Side-chain swaps in a minibinder against ethanolamine kinase

The target is ethanolamine kinase from Haematococcus lacustris, possibly just one domain of it.

Target sequence: MAEDAAVKEMGQPPGAESQDVPAVLSDAQLDKLCAEADLFALVSHTFWGIWALVQARYSPIDFDYLEYSAMRWREYHRRKPDTFTAAKQAFLPAA

Starting design, a 73-residue minibinder: MRSRRRAFLRALGSDFDEDDLEAAFDALFPMLDEYEEFFSPETVEALYREAEALYERAKPQHREVERRERRRR

Modelled complex:
Amino acid sequence: MAEDAAVKEMGQPPGAESQDVPAVLSDAQLDKLCAEADLFALVSHTFWGIWALVQARYSPIDFDYLEYSAMRWREYHRRKPDTFTAAKQAFLPAA
Amino acid sequence: MRSRRRAFLRALGSDFDEDDLEAAFDALFPMLDEYEEFFSPETVEALYREAEALYERAKPQHREVERRERRRR
Repeated sequence: MAEDAAVKEMGQPPGAESQDVPAVLSDAQLDKLCAEADLFALVSHTFWGIWALVQARYSPIDFDYLEYSAMRWREYHRRKPDTFTAAKQAFLPAA
Repeated sequence: MRSRRRAFLRALGSDFDEDDLEAAFDALFPMLDEYEEFFSPETVEALYREAEALYERAKPQHREVERRERRRR
């Protein structure tokens, strides 16, 4: 799942690490973390999409696994252009 | 039940009549190559390892169904 620490950085906690680590992530660092999280979400859509294809074939459970798979693969295709664009912006400029 | 389901499965390029588990993973592994542009080689290797783990977890279900179907002979 996405990095929760980046989302919860709205207030600086006292007692931040003293190892020369920034107390607050920069915009570039946040963009990189978000792009990475979105790439992993894209991976997840394909993994669950294939898992659902397997379940549609072999699971005895009365659940529409083929529709679930279609939903995950549709989301993969919908998200991929924006996800790759954001990743190129976050990783290709020396951020 | 709907032609939309069959159309979607055809769009994946998967052949569900024969060895569907392997066909599904054959589609997945080339897609992981696309992340090499963004992820480190170590991360891409981890994704391949996770795909293999997913396959290994699915194999008992696949073998179990095949075993039950073949026992009817």

All structures and binding outcomes here are computed rather than measured, and reflect how a structure prediction model judges each interface.

The binder has three helices. Helix 1 lies against target Leu66, Ala70 and Trp73. Helix 2 follows a hydrophobic stripe containing target Val43, Phe47, Ile50 and Val54, and forms salt bridges from binder Asp20 to target Arg57 and from binder Glu34 to target Lys80. In the following loop, binder Phe38 sits among target Leu39, Phe84, Ala87, Lys88 and Phe91. Helix 3 returns past target Phe40 and Phe47. Each variant is made from, and compared with, the best design so far, called the parent sequence. Swaps always refer to binder residues.

1. Met1Leu + Ala24Leu + Met31Leu. Met1 has no steady partner, Ala24 touches target Ile50, and Met31 rests on target Trp73. The variant is predicted to bind more tightly and becomes the parent sequence. Leu24 additionally reaches target Leu53, Leu31 adds target Tyr76, and binder Gln61 now meets target Tyr58, while Leu1 stays free. The two helix 2 leucines probably cover more hydrophobic surface, though their effects cannot be separated.

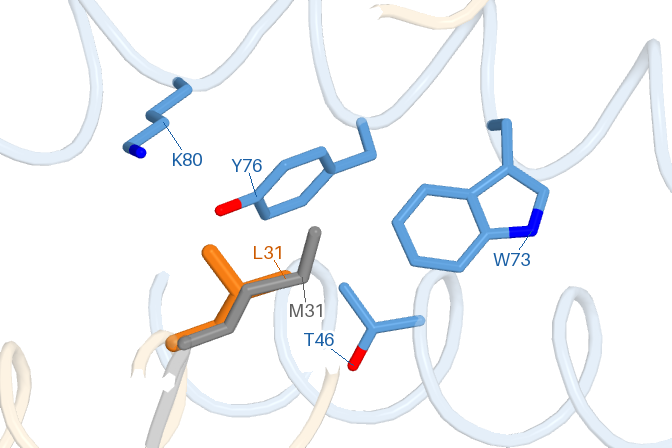
Met31Leu beside target Trp73 and Tyr76, with the old side chain gray, the new one orange and target residues blue. Throughout, dashed lines are the polar contacts of just the one model drawn; the discussion ignores those that don't recur across predictions.

2. Arg5Glu + Leu9Ile + Leu12Val + Gln61Met. Arg5 lies against target Leu66 and the like-charged Arg57; the other three touch target Leu53, Trp73 and Tyr58, respectively. Predicted affinity increases, and all four swaps are kept. Glu5 meets target Trp73 and hydrogen bonds to target His77, which binder Arg2 also touches. Ile9 contacts target Leu66 and Ala70, and Val12 nestles among target Leu53, Ala56, Arg57 and Leu66. Met61 adds target Val54, and binder Leu31 adds target Thr46. The changed partners suggest that helix 1 has repositioned, perhaps helped by relief of charge repulsion.

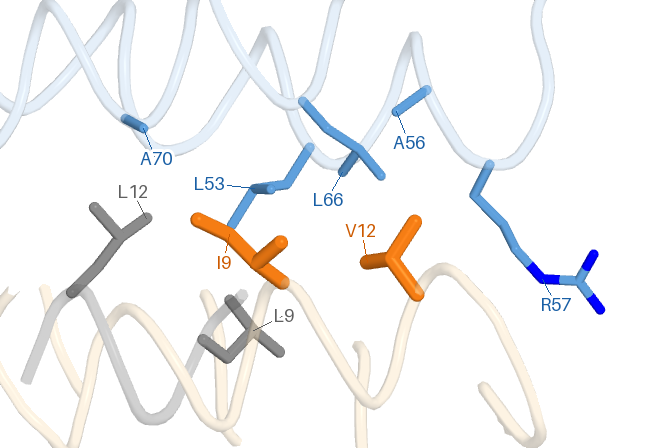
Leu12Val + Leu9Ile near target Leu53, Arg57, Leu66 and Ala70, with the old binder overlaid on the new pose.

3. Ile9Leu + Phe16Ser + Met61Leu. Ile9 touches target Leu66 and Ala70, loop residue Phe16 leans on target Arg57, and Met61 spans target Val54 and Tyr58. Predicted binding is far weaker, so the parent sequence stands. The model cannot place this variant reliably, leaving its contacts unknown. Serine may remove useful aromatic packing against the arginine, and the leucines may fit less well despite staying hydrophobic.

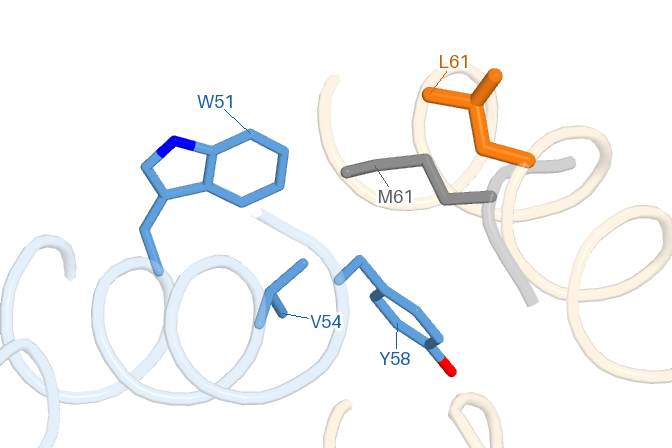
Met61Leu overlaid on the parent pose, near target Trp51, Val54 and Tyr58.

4. Ser14Glu + Leu54Met + Val65Ala. Ser14 makes no lasting contact; on helix 3, Leu54 touches target Phe47 and Trp51, and Val65 touches target Tyr58. The combination is predicted to be beneficial and is carried forward. Met54 adds target Ile50, Ala65 retains its partner, and Glu14 grazes target Arg57, although binder Ala51 loses target Phe47. Methionine's longer, flexible chain may reach further across the hydrophobic stripe.

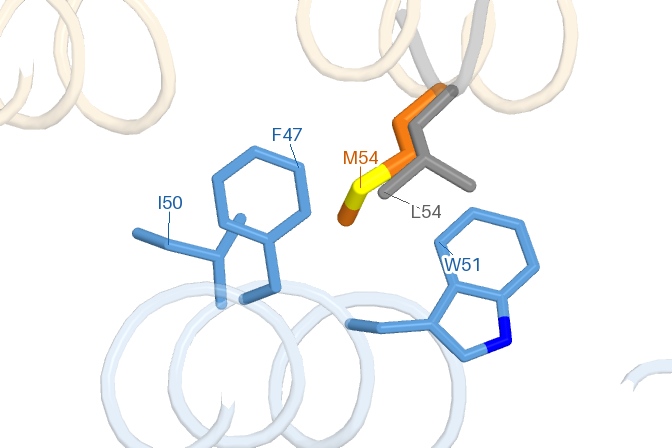
Leu54Met with target Phe47, Ile50 and Trp51.

5. Tyr35Phe + Leu47His + Glu50Ala. Tyr35 sits among target Leu39, Leu42, Val43 and Phe84, Leu47 touches target Val43, and Glu50 lies on target Phe47. These swaps are predicted to diminish binding sharply and are dropped. All three positions keep their partners, and His47 even adds target Phe40, so the contacts do not explain the result. Burying a polar histidine or losing the tyrosine hydroxyl could be costly.

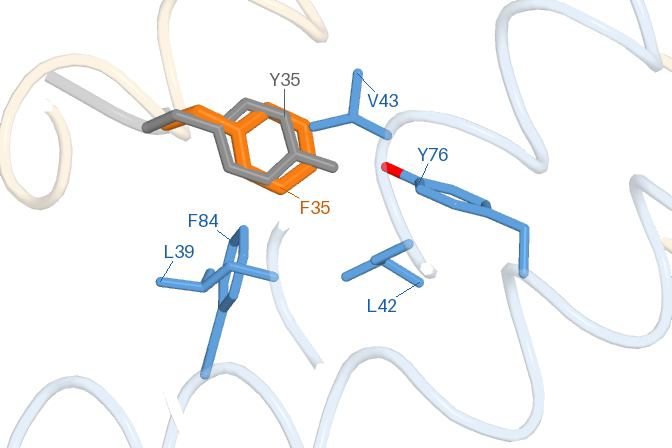
Tyr35Phe among target Leu39, Leu42, Val43, Tyr76 and Phe84.

6. Gly13Arg + Ala27Tyr. Gly13, in helix 1, only brushes target Arg57, and Ala27, in helix 2, has no regular partner. Predicted binding is stronger, making this the new parent sequence. Arg13 lies against target Leu66, and Tyr27 against target Trp73. Either may help by adding packing where there was little, arginine through its aliphatic stem and tyrosine through its ring. Replacing glycine may also steady the helix.

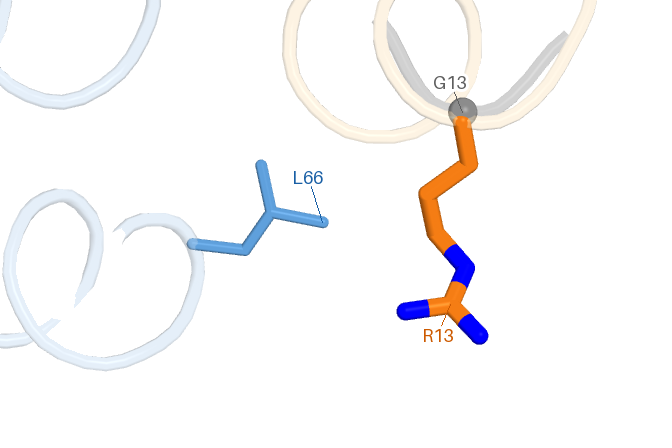
Gly13Arg beside target Leu66.

7. Phe16Leu + Tyr35Phe. Phe16 contacts target Arg57, while Tyr35 contacts target Leu39, Leu42, Val43 and Phe84. The variant is predicted to bind more weakly and is set aside. Both new residues keep those partners, and binder Asp15 and Glu69 gain salt bridges to target Arg57. However, binder Val12 loses a backbone hydrogen bond to that arginine, and binder Ile9 and Leu31 lose target Ala70 and Tyr76, respectively. These losses may outweigh the new charge pairs. Both variants containing Tyr35Phe fare worse, which hints at a role for the hydroxyl without isolating it.

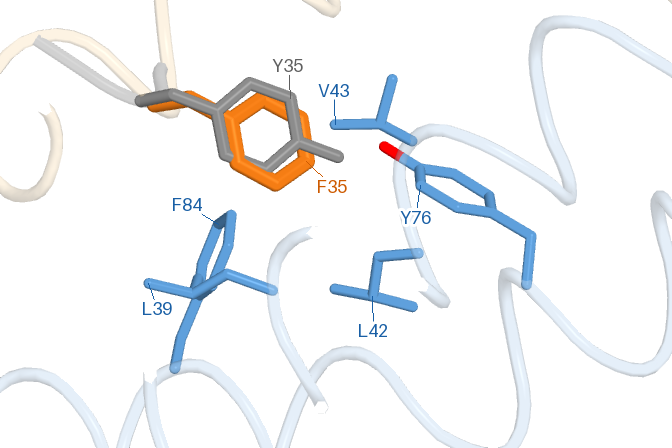
Tyr35Phe with target Leu39, Leu42, Val43, Tyr76 and Phe84 around it.

8. Leu21Val + Leu31Ile + Leu47Lys. Leu21 lightly touches target Val54 and Tyr58, Leu31 rests on target Trp73 and Tyr76, and Leu47 meets target Val43. Predicted affinity decreases greatly, and the parent sequence is retained. No dependable binding pose emerges. Lysine would bring a charge to a nonpolar patch, while valine and isoleucine, which branch close to the backbone, may suit helix 2 less well.

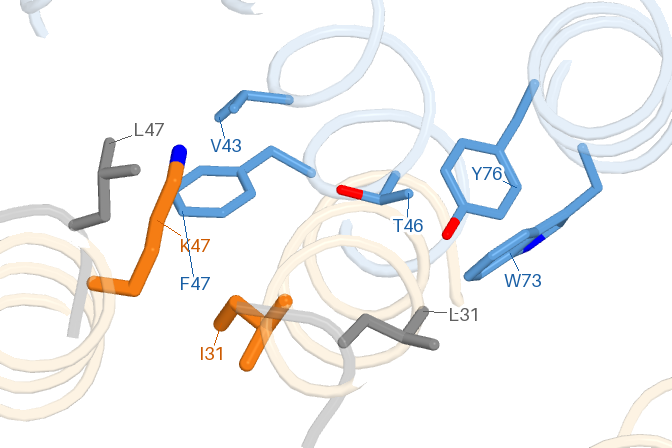
Leu31Ile + Leu47Lys overlaid on the parent pose, near target Val43, Trp73 and Tyr76.

9. Glu37Val + Arg57Lys + Met61Ile. Glu37 skims target Lys88 and Leu92, the binder's own Arg57 lies on target Trp51, and Met61 touches target Val54 and Tyr58. The set is predicted to be strongly deleterious and is discarded. With the binder's placement uncertain, one possible reason is shape: lysine lacks the flat guanidinium group that can stack on tryptophan, and isoleucine lacks methionine's reach.

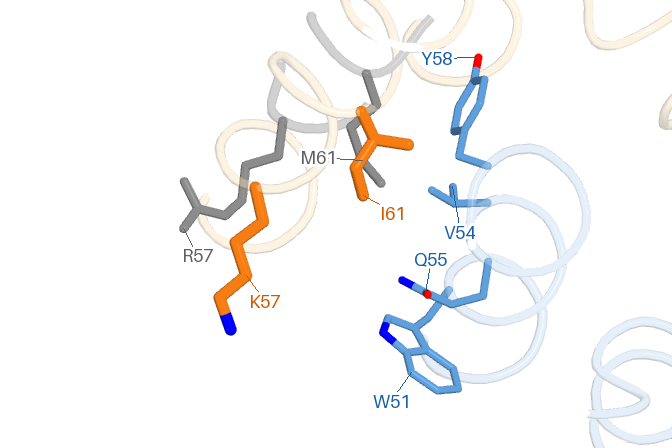
Met61Ile + Arg57Lys beside target Trp51, Val54, Gln55 and Tyr58.

10. Leu28Ser + Leu32Val + Glu34Ala. Leu28 covers target Thr46, Phe47 and Ile50, Leu32 touches target Phe47, and Glu34 pairs with target Lys80 while touching target Phe84. The variant is predicted to bind far more weakly and is not kept. Its pose is unresolved, but shrinking all three side chains probably strips packing from the middle of the interface as well as removing a salt bridge.

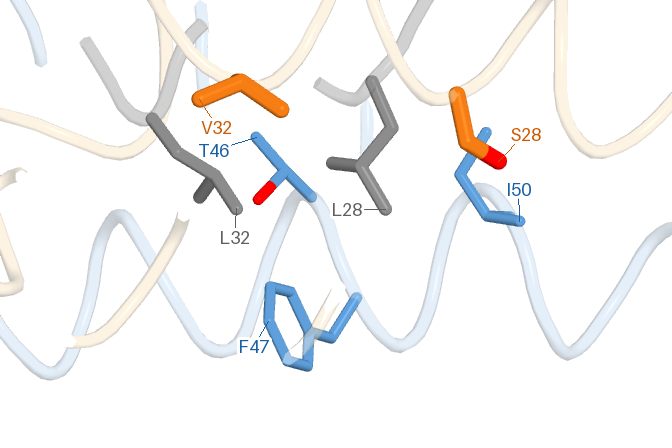
Leu28Ser + Leu32Val overlaid on the parent pose, with target Thr46, Phe47 and Ile50.

11. Glu34Arg + Glu37Asn + Ala65Gly. Glu34 forms the salt bridge to target Lys80, Glu37 just reaches target Lys88 and Leu92, and Ala65 touches target Tyr58. Predicted binding is much weaker, leaving the parent sequence unchanged. The modelled complex is too uncertain to read. Arginine may be repelled by the target lysine that attracted glutamate, and glycine may loosen helix 3.

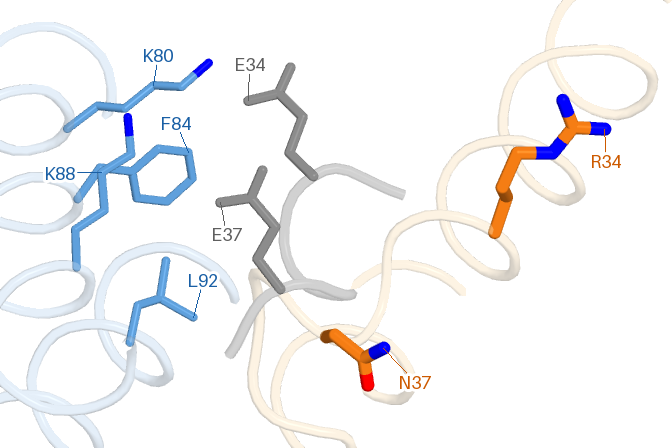
Glu34Arg + Glu37Asn overlaid on the parent pose, near target Lys80, Phe84, Lys88 and Leu92.

12. Phe25Tyr + Leu28Met + Leu32Ile + Phe39Trp. Phe25 touches target Ile50 and Val54, both leucines share target Phe47, and Phe39 rests on target Leu39 and Phe40. Predicted affinity falls steeply, and the swaps are rejected. The model finds no trustworthy arrangement. Although each swap is chemically conservative, together they alter bulk and branching along a surface that may demand a close fit.

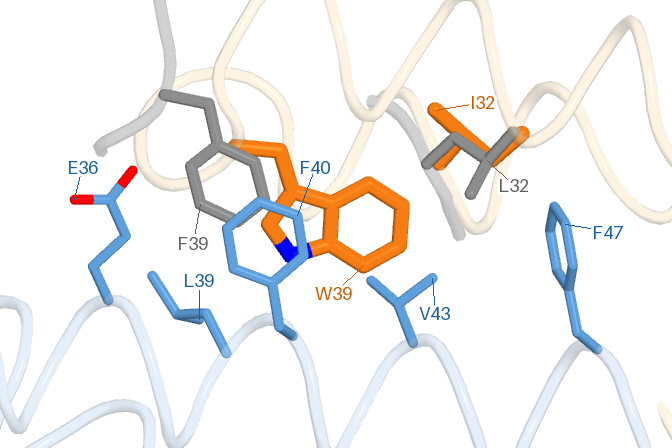
Phe39Trp + Leu32Ile beside target Leu39, Phe40, Val43 and Phe47.

13. Leu1Phe + Phe38Asp. Leu1 by now touches target Ala70 and Trp73, and Phe38 occupies the site formed by target Leu39, Phe84, Ala87, Lys88 and Phe91. The pair is predicted to diminish binding greatly and is dropped. New contacts cannot be assigned. A small, charged aspartate in that largely hydrophobic site is the likelier cause, though the bulkier first residue could contribute.

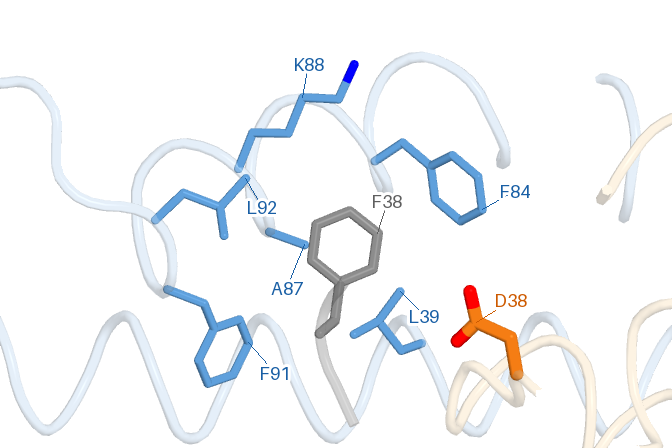
Phe38Asp overlaid on the parent pose, among target Leu39, Phe84, Lys88 and Phe91.

14. Leu31Phe + Leu32His + Glu50Arg + Met54Leu. Leu31 contacts target Trp73 and Tyr76; the other three all touch target Phe47, with Met54 also reaching target Ile50 and Trp51. The variant is predicted to bind much more weakly, so the parent sequence stays. No reliable pose is available. Phenylalanine might crowd the target's rings, while histidine and arginine change the polarity and charge around target Phe47.

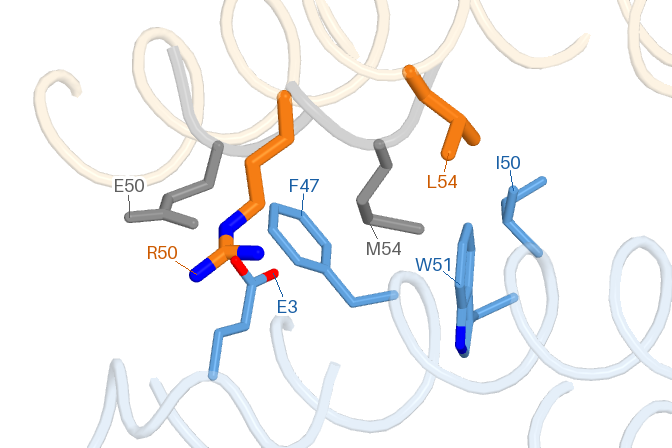
Met54Leu + Glu50Arg overlaid on the parent pose, near target Phe47, Ile50 and Trp51.

15. Leu31Gln + Phe39Leu + Leu47Ala. Leu31 lies against target Trp73 and Tyr76, Phe39 against target Leu39 and Phe40, and Leu47 against target Val43. Together the swaps are predicted to be highly deleterious, and none is retained. Where this variant sits is unclear. Each replacement is smaller or more polar, so lost hydrophobic burial is a plausible explanation.

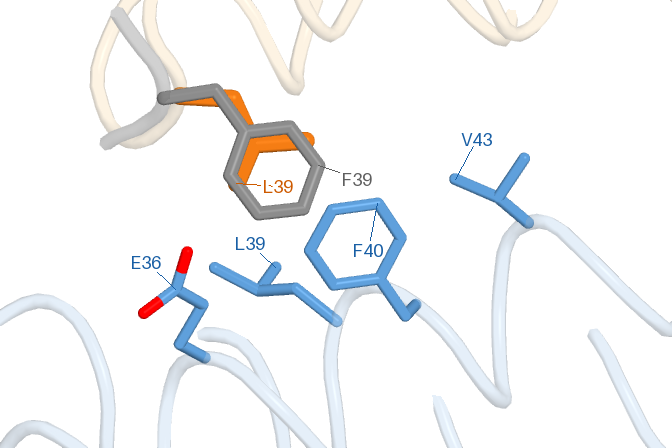
Phe39Leu with target Glu36, Leu39, Phe40 and Val43.

16. Ile9Met + Leu21Lys + Glu37Asp + Phe38Leu. Ile9 touches target Leu66 and Ala70, and Phe38 fills the site beside target Phe84 and Phe91. Leu21 grazes target Val54 and Tyr58, as Glu37 does target Lys88 and Leu92. Predicted affinity decreases sharply, and the variant is abandoned. Its placement is doubtful, but leucine may underfill the phenylalanine's site, and lysine would add charge beside nonpolar surface.

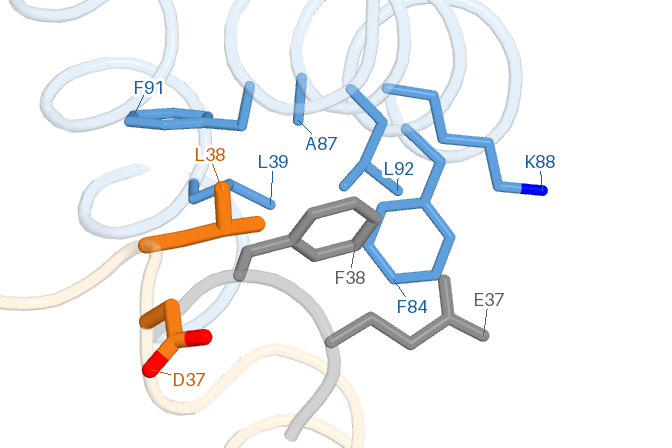
Phe38Leu + Glu37Asp near target Leu39, Phe84, Lys88, Phe91 and Leu92.

17. Arg2Gln + Ile9Leu + Glu34Asp + Phe38Gly. Arg2 touches target His77, Ile9 meets target Leu66 and Ala70, Glu34 pairs with target Lys80, and Phe38 nestles by target Phe84 and Phe91. Predicted binding is far weaker, and the parent sequence remains. The model settles on no convincing pose. Glycine removes the aromatic anchor entirely, and aspartate may be too short to preserve the salt bridge.

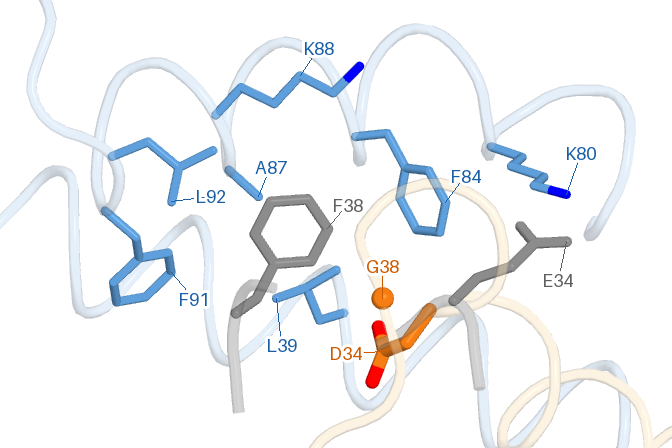
Phe38Gly + Glu34Asp overlaid on the parent pose, with target Leu39, Lys80, Phe84 and Phe91.

The best design is variant 6, which also carries the swaps of variants 1, 2 and 4. It is predicted to bind far more tightly than the starting design, and its interface is modelled with confidence.

Final sequence: LRSRERAFIRAVREDFDEDDLEALFDYLFPLLDEYEEFFSPETVEALYREAEAMYERAKPMHREAERRERRRR

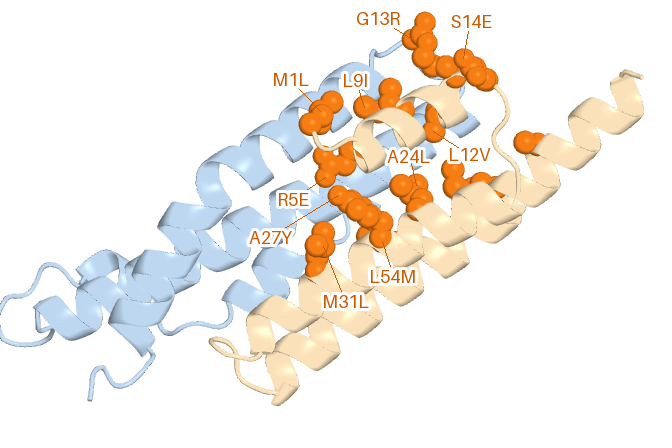
The final complex, with the target pale blue, the binder pale orange and side chains that differ from the start as orange spheres.

The predictions favor broad, closely fitted hydrophobic coverage of this target, although swaps always come in groups, so preferences at single positions are inferences. Binder Leu24, Phe25, Leu28, Leu32 and Met54 supply sizeable nonpolar side chains around target Phe47 and Ile50. At one end, binder Tyr35, Phe38 and Phe39 set aromatic rings around target Leu39, with binder Leu47 covering target Val43 and the acidic binder Glu34 pairing with target Lys80. Binder Tyr27 and Leu31 cover target Trp73, while the long side chains of binder Arg57 and Met61 reach target Trp51 and Tyr58. On binder helix 1, the favored combination is Glu5 facing target His77, with Ile9, Val12 and Arg13 gathered around target Leu66.

The predictions disfavor combinations that shrink the anchors at binder positions 28, 38 and 39, put polar or charged residues on the hydrophobic stripe, or replace binder Glu34. Even conservative sets of swaps at well-packed sites often fare poorly, and extra salt bridges do not guarantee stronger predicted binding. The more promising pattern is to preserve those anchors, avoid like charges near target Arg57, and enlarge small residues beside uncovered hydrophobic surface, as at binder positions 13, 24 and 27.